The target is a putative sugar diacid recognition domain-containing protein from Bacillales.

Target sequence: MHITEELAYPIIEKLKTIVHYNINIMNESGVIVASTDSTRINQVHEGALYVLKQKSSLIIFENDLDKYHGSKEGINLPIEFMGEIIGVVGVTGSPWNWISL

Starting antibody Fv, numbered sequentially along each chain, with heavy residues marked H:, light residues L: and target residues unprefixed: VH: DVQLQESGPSLVKPSQTLSLTCSVTGDTDSIDFLSWIRKFPGNRLEYMGYVSRLGRTGYNPSLKSRISITRDTSKNQYYLDLNSVTTEDTATYYCANGALDYWGQGTLVTVSA VL: DIVLTQSPATLSVTPGNSVSLSCRASQSISSSLHWYQQKSHESPRLLIKAASTLESGIPSRFSGSGSGTDFTLSINSVETEDFGMYFCQQQYESPLTFGGGTKLEIK

Modelled complex:
Amino acid sequence: MHITEELAYPIIEKLKTIVHYNINIMNESGVIVASTDSTRINQVHEGALYVLKQKSSLIIFENDLDKYHGSKEGINLPIEFMGEIIGVVGVTGSPWNWISL
Amino acid sequence: DVQLQESGPSLVKPSQTLSLTCSVTGDTDSIDFLSWIRKFPGNRLEYMGYVSRLGRTGYNPSLKSRISITRDTSKNQYYLDLNSVTTEDTATYYCANGALDYWGQGTLVTVSA
Amino acid sequence: DIVLTQSPATLSVTPGNSVSLSCRASQSISSSLHWYQQKSHESPRLLIKAASTLESGIPSRFSGSGSGTDFTLSINSVETEDFGMYFCQQQYESPLTFGGGTKLEIK
Repeated sequence: MHITEELAYPIIEKLKTIVHYNINIMNESGVIVASTDSTRINQVHEGALYVLKQKSSLIIFENDLDKYHGSKEGINLPIEFMGEIIGVVGVTGSPWNWISL
Repeated sequence: DVQLQESGPSLVKPSQTLSLTCSVTGDTDSIDFLSWIRKFPGNRLEYMGYVSRLGRTGYNPSLKSRISITRDTSKNQYYLDLNSVTTEDTATYYCANGALDYWGQGTLVTVSA
Repeated sequence: DIVLTQSPATLSVTPGNSVSLSCRASQSISSSLHWYQQKSHESPRLLIKAASTLESGIPSRFSGSGSGTDFTLSINSVETEDFGMYFCQQQYESPLTFGGGTKLEIK
């Protein structure tokens, strides 16, 4: 199973009710297949490449931007199905805002 | 594996609409985006745009007033329409999946009076 | 638009020797750069994705390196089947763009 646009947009719609930041859904190649910012679609997300390779979440702070030039501050989490990472979900915004809330 | 094949006229007159079809066979569900790319005489490649599984599009701004990319899910076909062509639109046109790892064979379209 | 400048425009090599092809981006594109080979009368073939990841089925004599603005495609021990055009392409920012190409030809 892999993340498709059909699966991704329902996820985005639910997350929009909880967060007011841009949301990206990336497939197993790190390509953004769905986003609240349409200009990001069909671009490679380097933070997603890290999550897919390392099989772990990634939080990107402002001082990390030089390492992840295709990414912005935010949180990137693997999307798992039956023990396999099938994609990545990313929420753009300062991670410190998440901790404060 | 997925196979892509372009089809359409090889000659189009100036001011007309260039219309091409990309037919997809094999693992058609693996396509997240269907892209159109063209190669001009002199080996310059231009990414024209894409259409997604749900019909969302993204177009090269240089073409956005003239280009339309659509799909017919029941036929596994994707379409390129380029309006108001000039001789500068003479190129080989390719369709490719979103990862650009599967390409059609290309079709040469000449725009000439 | 992000401009990709490939150099040299033409590279003549004797089979068995190694070569490096350059692609320079007009701004940082991180690692979002892909390499393609196109032989006469053929469609482009993906060689390297994300700057350094070898595509399945591509011979190991091909390799890619670089990040940011400077990228290199290396071919170790060029074979006669390797002659043709090579293009780089960025997937960092829309519109996606290609380099002008390097022609690899027999010396």

All structures and effects on binding described here come from computation, not from experiments.

What happens on changing H:arginine 56 to leucine in CDR-H2? Predicted binding is greatly reduced, and the starting design remains the current lead. H:Arg56 forms a salt bridge with Glu5 and rests against Tyr9, both helical residues of the target. The candidate has no reliable docked structure, but leucine is shorter and uncharged, so losing the partner for Glu5 is a likely cause.

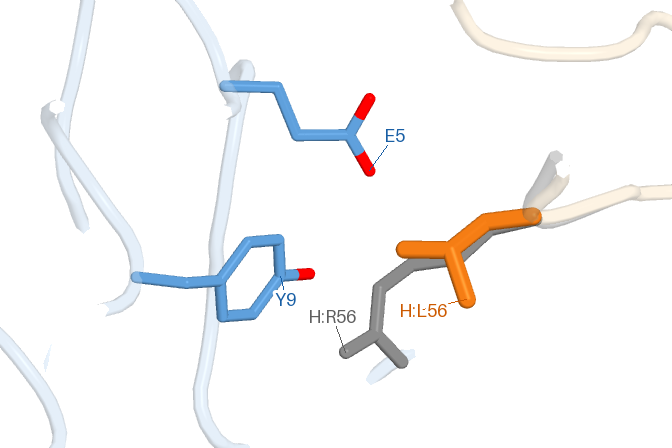
H:arginine 56 to leucine is overlaid on the earlier pose near Glu5 and Tyr9, with the old side chain gray, the new one orange and target residues blue. Each close-up shows one of several predicted models, with close polar atoms joined by dashes; the text goes by what most predictions agree on, which may be fewer bonds.

How does L:serine 94 to asparagine, in CDR-L3, compare? Predicted binding is essentially unchanged, so the mutation is not kept. Serine only grazes Thr39, Ile41 and Gln43. The longer amide reaches the backbone of Ile41 and makes a hydrogen bond, which brings no evident benefit in this setting.

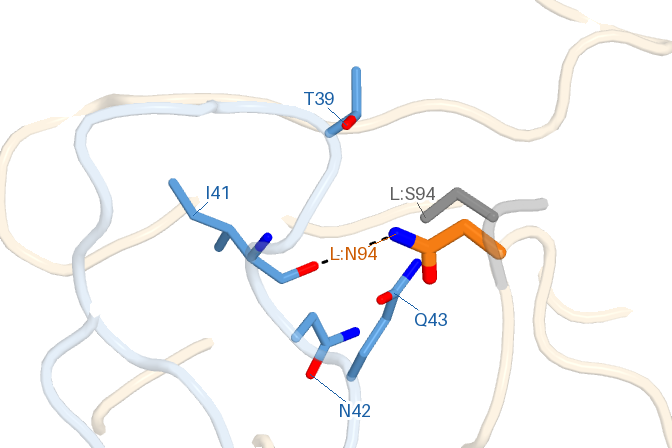
L:serine 94 to asparagine is shown with Thr39, Ile41, Asn42 and Gln43.

What follows from combining H:leucine 54 to lysine and H:arginine 56 to isoleucine in CDR-H2 with L:glutamate 93 to methionine in CDR-L3? This candidate is expected to be a much weaker binder and is dropped. In the current lead, H:Leu54 lies against Glu5 and Glu6 and bonds to Glu5 through its backbone, while L:Glu93 just brushes Gln43. No dependable pose emerges. Removing H:Arg56 was damaging by itself and may suffice here, leaving the other mutations untested individually.

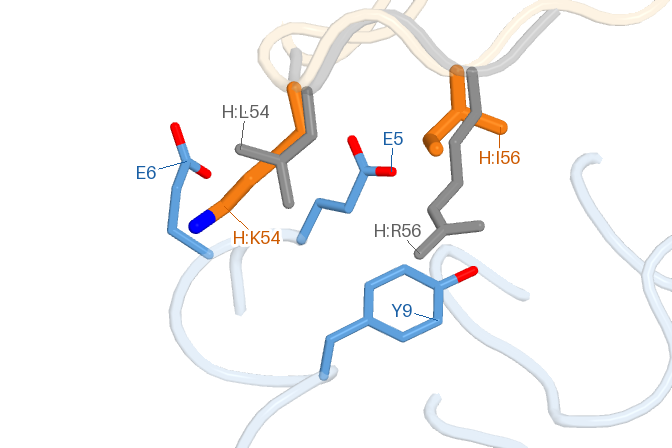
H:leucine 54 to lysine and H:arginine 56 to isoleucine are overlaid on the earlier pose beside Glu5, Glu6 and Tyr9.

How does a candidate fare with H:phenylalanine 33 to leucine in CDR-H1, H:glycine 98 to alanine in CDR-H3 and L:glutamate 93 to asparagine? Predicted binding is improved, and it becomes the current lead with all three mutations.

H:Leu33 keeps the phenylalanine's packing against Ile41 and Asn42 but gives up Val33. H:Ala98 lightly touches Asn27 and Val31 as well as Asn42, which the glycine already skimmed. L:Asn93 turns a marginal contact with Gln43 into a hydrogen bond, a natural pairing of amides. Elsewhere, L:Ser32 gains a bond to the Val44 backbone, and L:Gln91 loses its bond to the Asn42 side chain. The gain cannot be assigned to any single mutation.

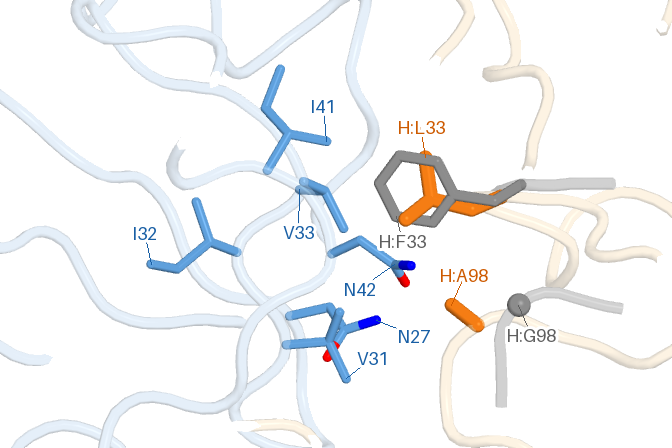
H:phenylalanine 33 to leucine and H:glycine 98 to alanine appear with Asn27, Val31, Val33, Ile41 and Asn42.

What is the effect of H:aspartate 32 to leucine in CDR-H1, together with H:leucine 54 to valine and L:serine 94 to aspartate? Predicted binding is sharply reduced, so the current lead stands. H:Asp32 hydrogen-bonds to His2 and Asn27 and sits against Val33. Leucine cannot supply those bonds, valine offers Glu5 and Glu6 a shorter side chain, and L:Asp94 brings charge near Ile41. With no trustworthy model of the complex, these possible costs cannot be separated.

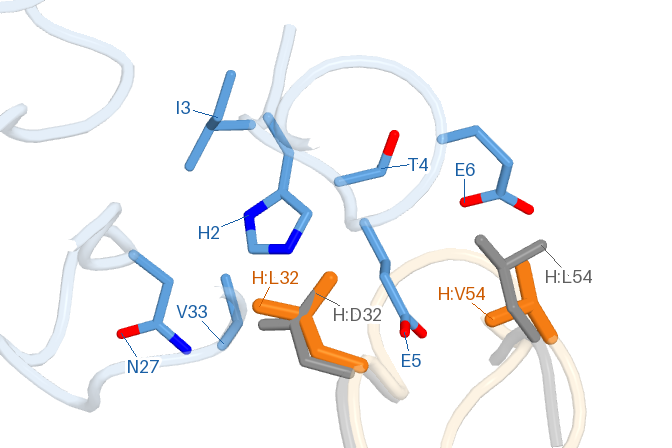
H:aspartate 32 to leucine and H:leucine 54 to valine are overlaid on the earlier pose near His2, Glu5, Glu6, Asn27 and Val33.

What about H:arginine 53 to tyrosine and H:leucine 54 to phenylalanine in CDR-H2, plus L:serine 31 to tyrosine in CDR-L1? A far weaker binder is expected, and nothing is carried forward. H:Arg53 forms a salt bridge with Glu6, lies against Thr4 and bonds to Glu5 through its backbone, whereas L:Ser31 scarcely meets Glu46. The candidate cannot be placed with confidence. Lost charge pairing or crowding by the rings could be responsible.

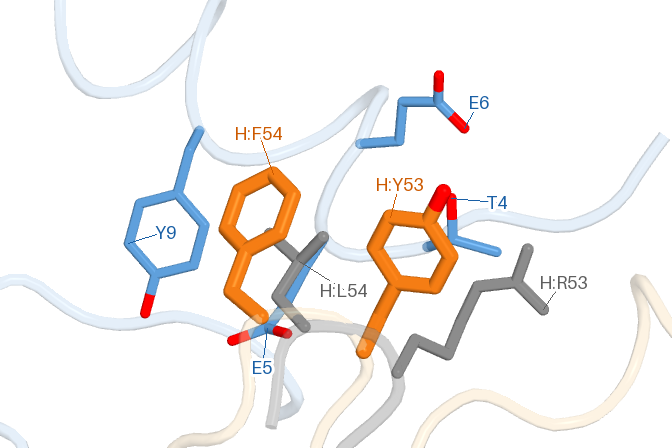
H:arginine 53 to tyrosine and H:leucine 54 to phenylalanine are shown with Thr4, Glu5, Glu6 and Tyr9.

Where do H:tyrosine 50 to histidine and H:serine 52 to glutamine in CDR-H2, along with H:alanine 98 to valine, leave the design? Predicted binding is heavily reduced, and the candidate is set aside. H:Tyr50 covers Ile41 and Asn42, and the small H:Ser52 hydrogen-bonds to Glu5. Histidine offers less packing surface, while glutamine and valine need more room than the residues they replace. Any of these might matter, as there is no credible pose to inspect.

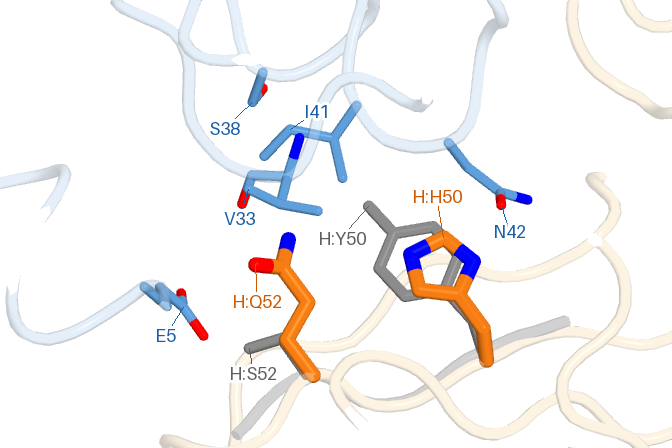
H:tyrosine 50 to histidine and H:serine 52 to glutamine are overlaid on the earlier pose near Glu5, Ile41 and Asn42.

What results from H:arginine 53 to lysine, H:leucine 54 to phenylalanine and L:serine 32 to alanine, the last in CDR-L1? The candidate is expected to be a weaker binder than the current lead, which stays.

H:Lys53 keeps the backbone bond to Glu5 but, despite its charge, loses the Glu6 salt bridge and the packing on Thr4 and Glu6. H:Phe54 preserves the leucine's contacts and also reaches Tyr9, so this ring is compatible with docking. L:Ala32 touches Val44 without the serine's hydrogen bond, and L:Tyr92 loses its bond to the Gly70 backbone. New contacts from H:Asp27 and H:Ser30 to His2 do not compensate. The missing salt bridge is a plausible contributor, though it is not isolated.

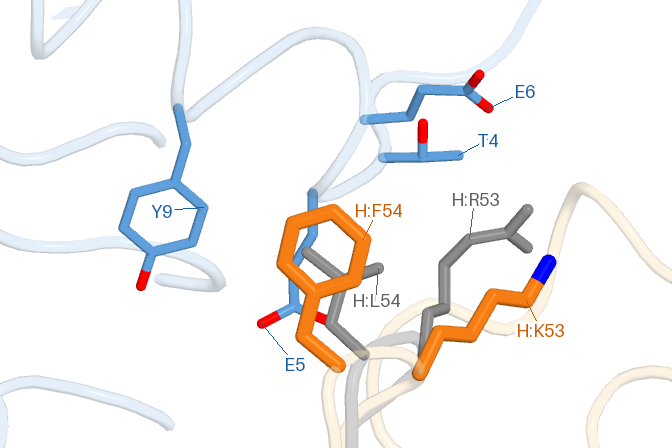
H:arginine 53 to lysine and H:leucine 54 to phenylalanine appear beside Thr4, Glu5, Glu6 and Tyr9.

What does H:aspartate 32 to alanine do by itself? Predicted binding is drastically reduced, and the aspartate stays. No convincing complex is obtained once the carboxylate that bonds to His2 and Asn27 is gone. Since the earlier candidate with leucine here fared similarly, these polar contacts probably matter more than simply filling the space beside Val33.

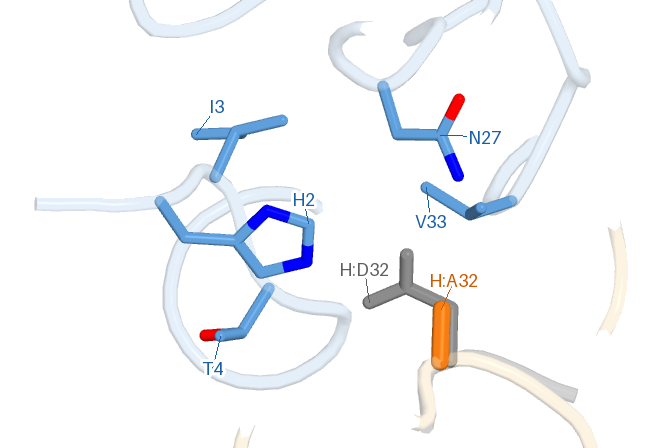
H:aspartate 32 to alanine is overlaid on the earlier pose near His2, Asn27 and Val33.

How does the design respond to L:serine 30 to glycine in CDR-L1? Predicted binding is about the same, and the current lead is retained. Serine hydrogen-bonds to Glu46 and the His69 backbone, both of which glycine only skims. Neighboring L:Ser31 picks up a bond to Glu46, perhaps as compensation, while L:Ser32 and L:Tyr92 lose their bonds to the Val44 and Gly70 backbones. Hydrogen bonds in this region appear fairly dispensable.

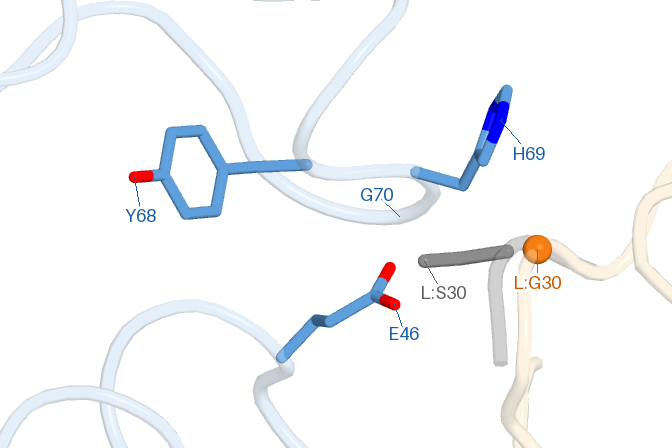
L:serine 30 to glycine is shown with Glu46, His69 and Gly70.

What comes of H:serine 30 to aspartate in CDR-H1, H:tyrosine 50 to proline and L:tyrosine 92 to proline in CDR-L3? This combination is expected to be a much weaker binder and is discarded. H:Ser30 hardly touches His2, but H:Tyr50 packs against Ile41 and Asn42, and L:Tyr92 both touches and bonds to Gly70. The docking is uncertain. Proline removes each aromatic ring and constrains the backbone, so lost packing and distorted loops are both possible.

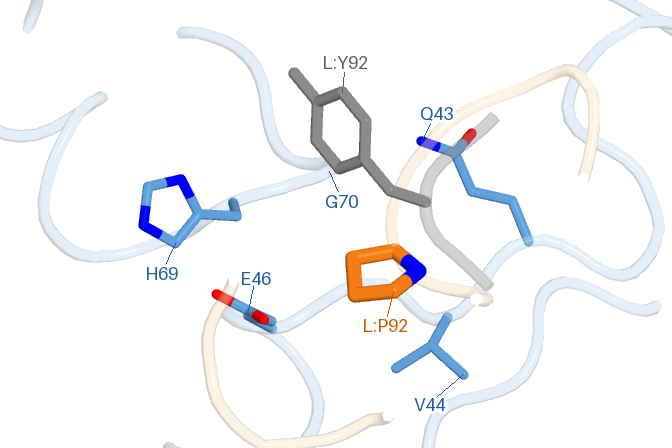
L:tyrosine 92 to proline appears with Gln43, Val44, Glu46, His69 and Gly70.

What does L:serine 94 to asparagine do when made on the current lead? Predicted binding is improved, and this candidate takes over as the current lead. Where serine made only glancing contacts, asparagine hydrogen-bonds to Asn42 and to the backbones of Thr39 and Ile41, although L:Ser32 loses its bond to Val44. On the starting design, the same mutation bonded only to Ile41 and made little difference. The intervening mutations, including the adjacent L:Asn93, may position the amide to use both its donor and its acceptor.

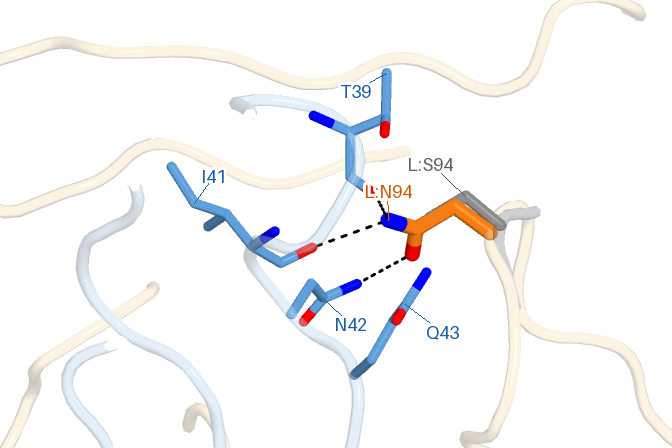
L:serine 94 to asparagine is shown among Thr39, Ile41, Asn42 and Gln43.

What is the outcome of L:serine 32 to lysine? Predicted binding is reduced, so lysine is not adopted. Serine is by now only faintly in contact with Val44, whereas lysine packs against it and bonds to its backbone. H:Asp32 also gains packing on Asn27, while L:Tyr92 loses its Gly70 bond. These contacts do not readily explain the decline, though placing a charge against a nonpolar valine may carry a cost.

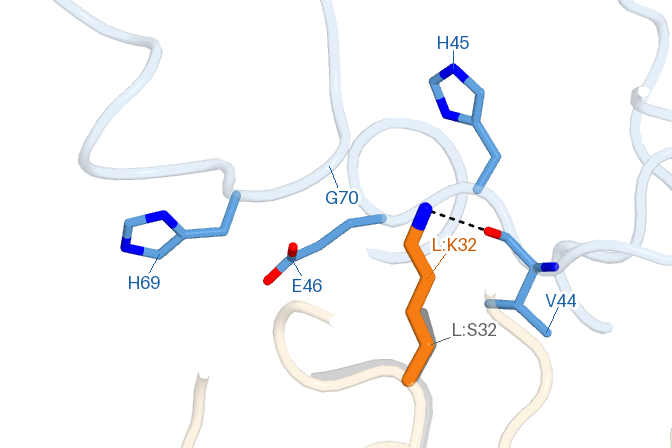
L:serine 32 to lysine appears with Val44, His45, Glu46, His69 and Gly70.

How does L:serine 30 to asparagine fare? Predicted binding is effectively unchanged, and serine remains. Asparagine gives up the hydrogen bonds to Glu46 and His69 and rests against His69 and Gly70, while L:Tyr92 again loses its Gly70 bond. As with glycine, the result suggests that these bonds contribute little overall.

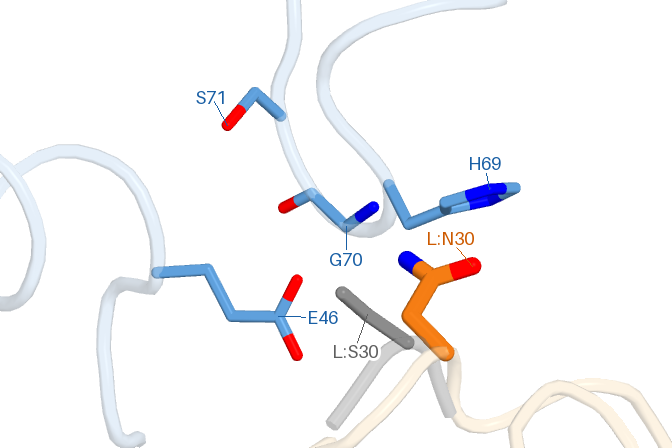
L:serine 30 to asparagine is shown beside Glu46, His69, Gly70 and Ser71.

What happens with H:tyrosine 50 to histidine, H:arginine 56 to tryptophan and L:serine 30 to histidine together? A far weaker binder is expected, leaving the current lead in place. H:Arg56 pairs with Glu5 and, in this lead, hydrogen-bonds to Tyr9 as well as packing on it. No reliable pose is found. Tryptophan cannot replace the salt bridge, which fits the other substitutions at this position, but the histidines near Ile41 and His69 may also contribute.

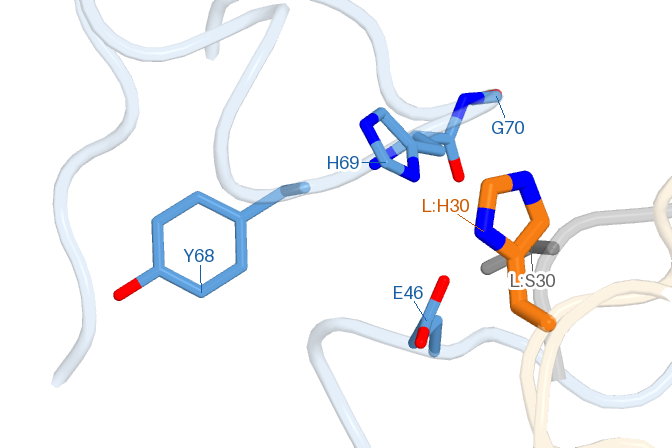
L:serine 30 to histidine appears with Glu46, Tyr68, His69 and Gly70.

What does L:serine 32 to isoleucine bring? The candidate is expected to be a stronger binder and becomes the current lead. Serine only brushes Val44, while isoleucine packs against both Val44 and Glu46. Together with the lysine result, this suggests that the site prefers nonpolar bulk to a long, charged side chain.

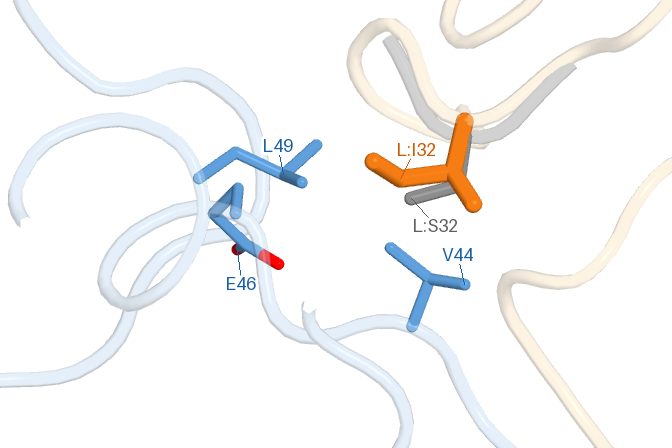
L:serine 32 to isoleucine is shown with Val44, Glu46 and Leu49.

That candidate is the best design overall, with a confidently modelled interface and predicted binding far stronger than at the start. It carries H:Leu33, H:Ala98, L:Ile32, L:Asn93 and L:Asn94.

Final sequence: VH: DVQLQESGPSLVKPSQTLSLTCSVTGDTDSIDLLSWIRKFPGNRLEYMGYVSRLGRTGYNPSLKSRISITRDTSKNQYYLDLNSVTTEDTATYYCANAALDYWGQGTLVTVSA VL: DIVLTQSPATLSVTPGNSVSLSCRASQSISSILHWYQQKSHESPRLLIKAASTLESGIPSRFSGSGSGTDFTLSINSVETEDFGMYFCQQQYNNPLTFGGGTKLEIK

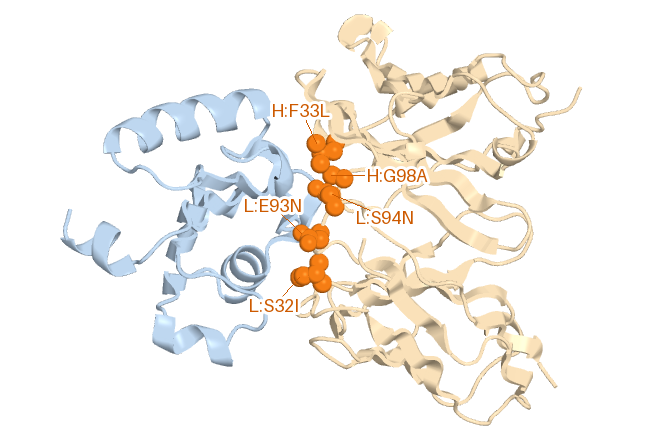
The whole final complex shows the target in pale blue, the binder in pale orange and side chains that differ from the start as orange spheres.

Against this target, the predictions favor arginines at H:56 and H:53 to pair with the acidic Glu5 and Glu6, supported by H:Ser52 and the backbone of CDR-H2. They also favor aspartate at H:32 for His2 and Asn27. The evidence is clearest for H:Arg56 and H:Asp32, where single nonpolar replacements greatly reduce predicted binding.

The stretch from Thr39 to Val44 is best served by a mix of packing and neutral hydrogen bonding. H:Leu33 and H:Tyr50 cover Ile41 and Asn42, framework H:Tyr47 bonds to Asn42, and the amides of L:Gln91, L:Asn93 and L:Asn94 line the segment. A branched nonpolar residue at L:32 suits Val44, and the small H:Ala98 fits against Val31. L:30 is more forgiving, accepting serine, glycine or asparagine.

The predictions argue against removing the charged anchors or putting lysine at L:32. Replacing H:Tyr50 and introducing prolines also look risky, though these were only tried in combinations. An added hydrogen bond alone is no assurance of better predicted binding.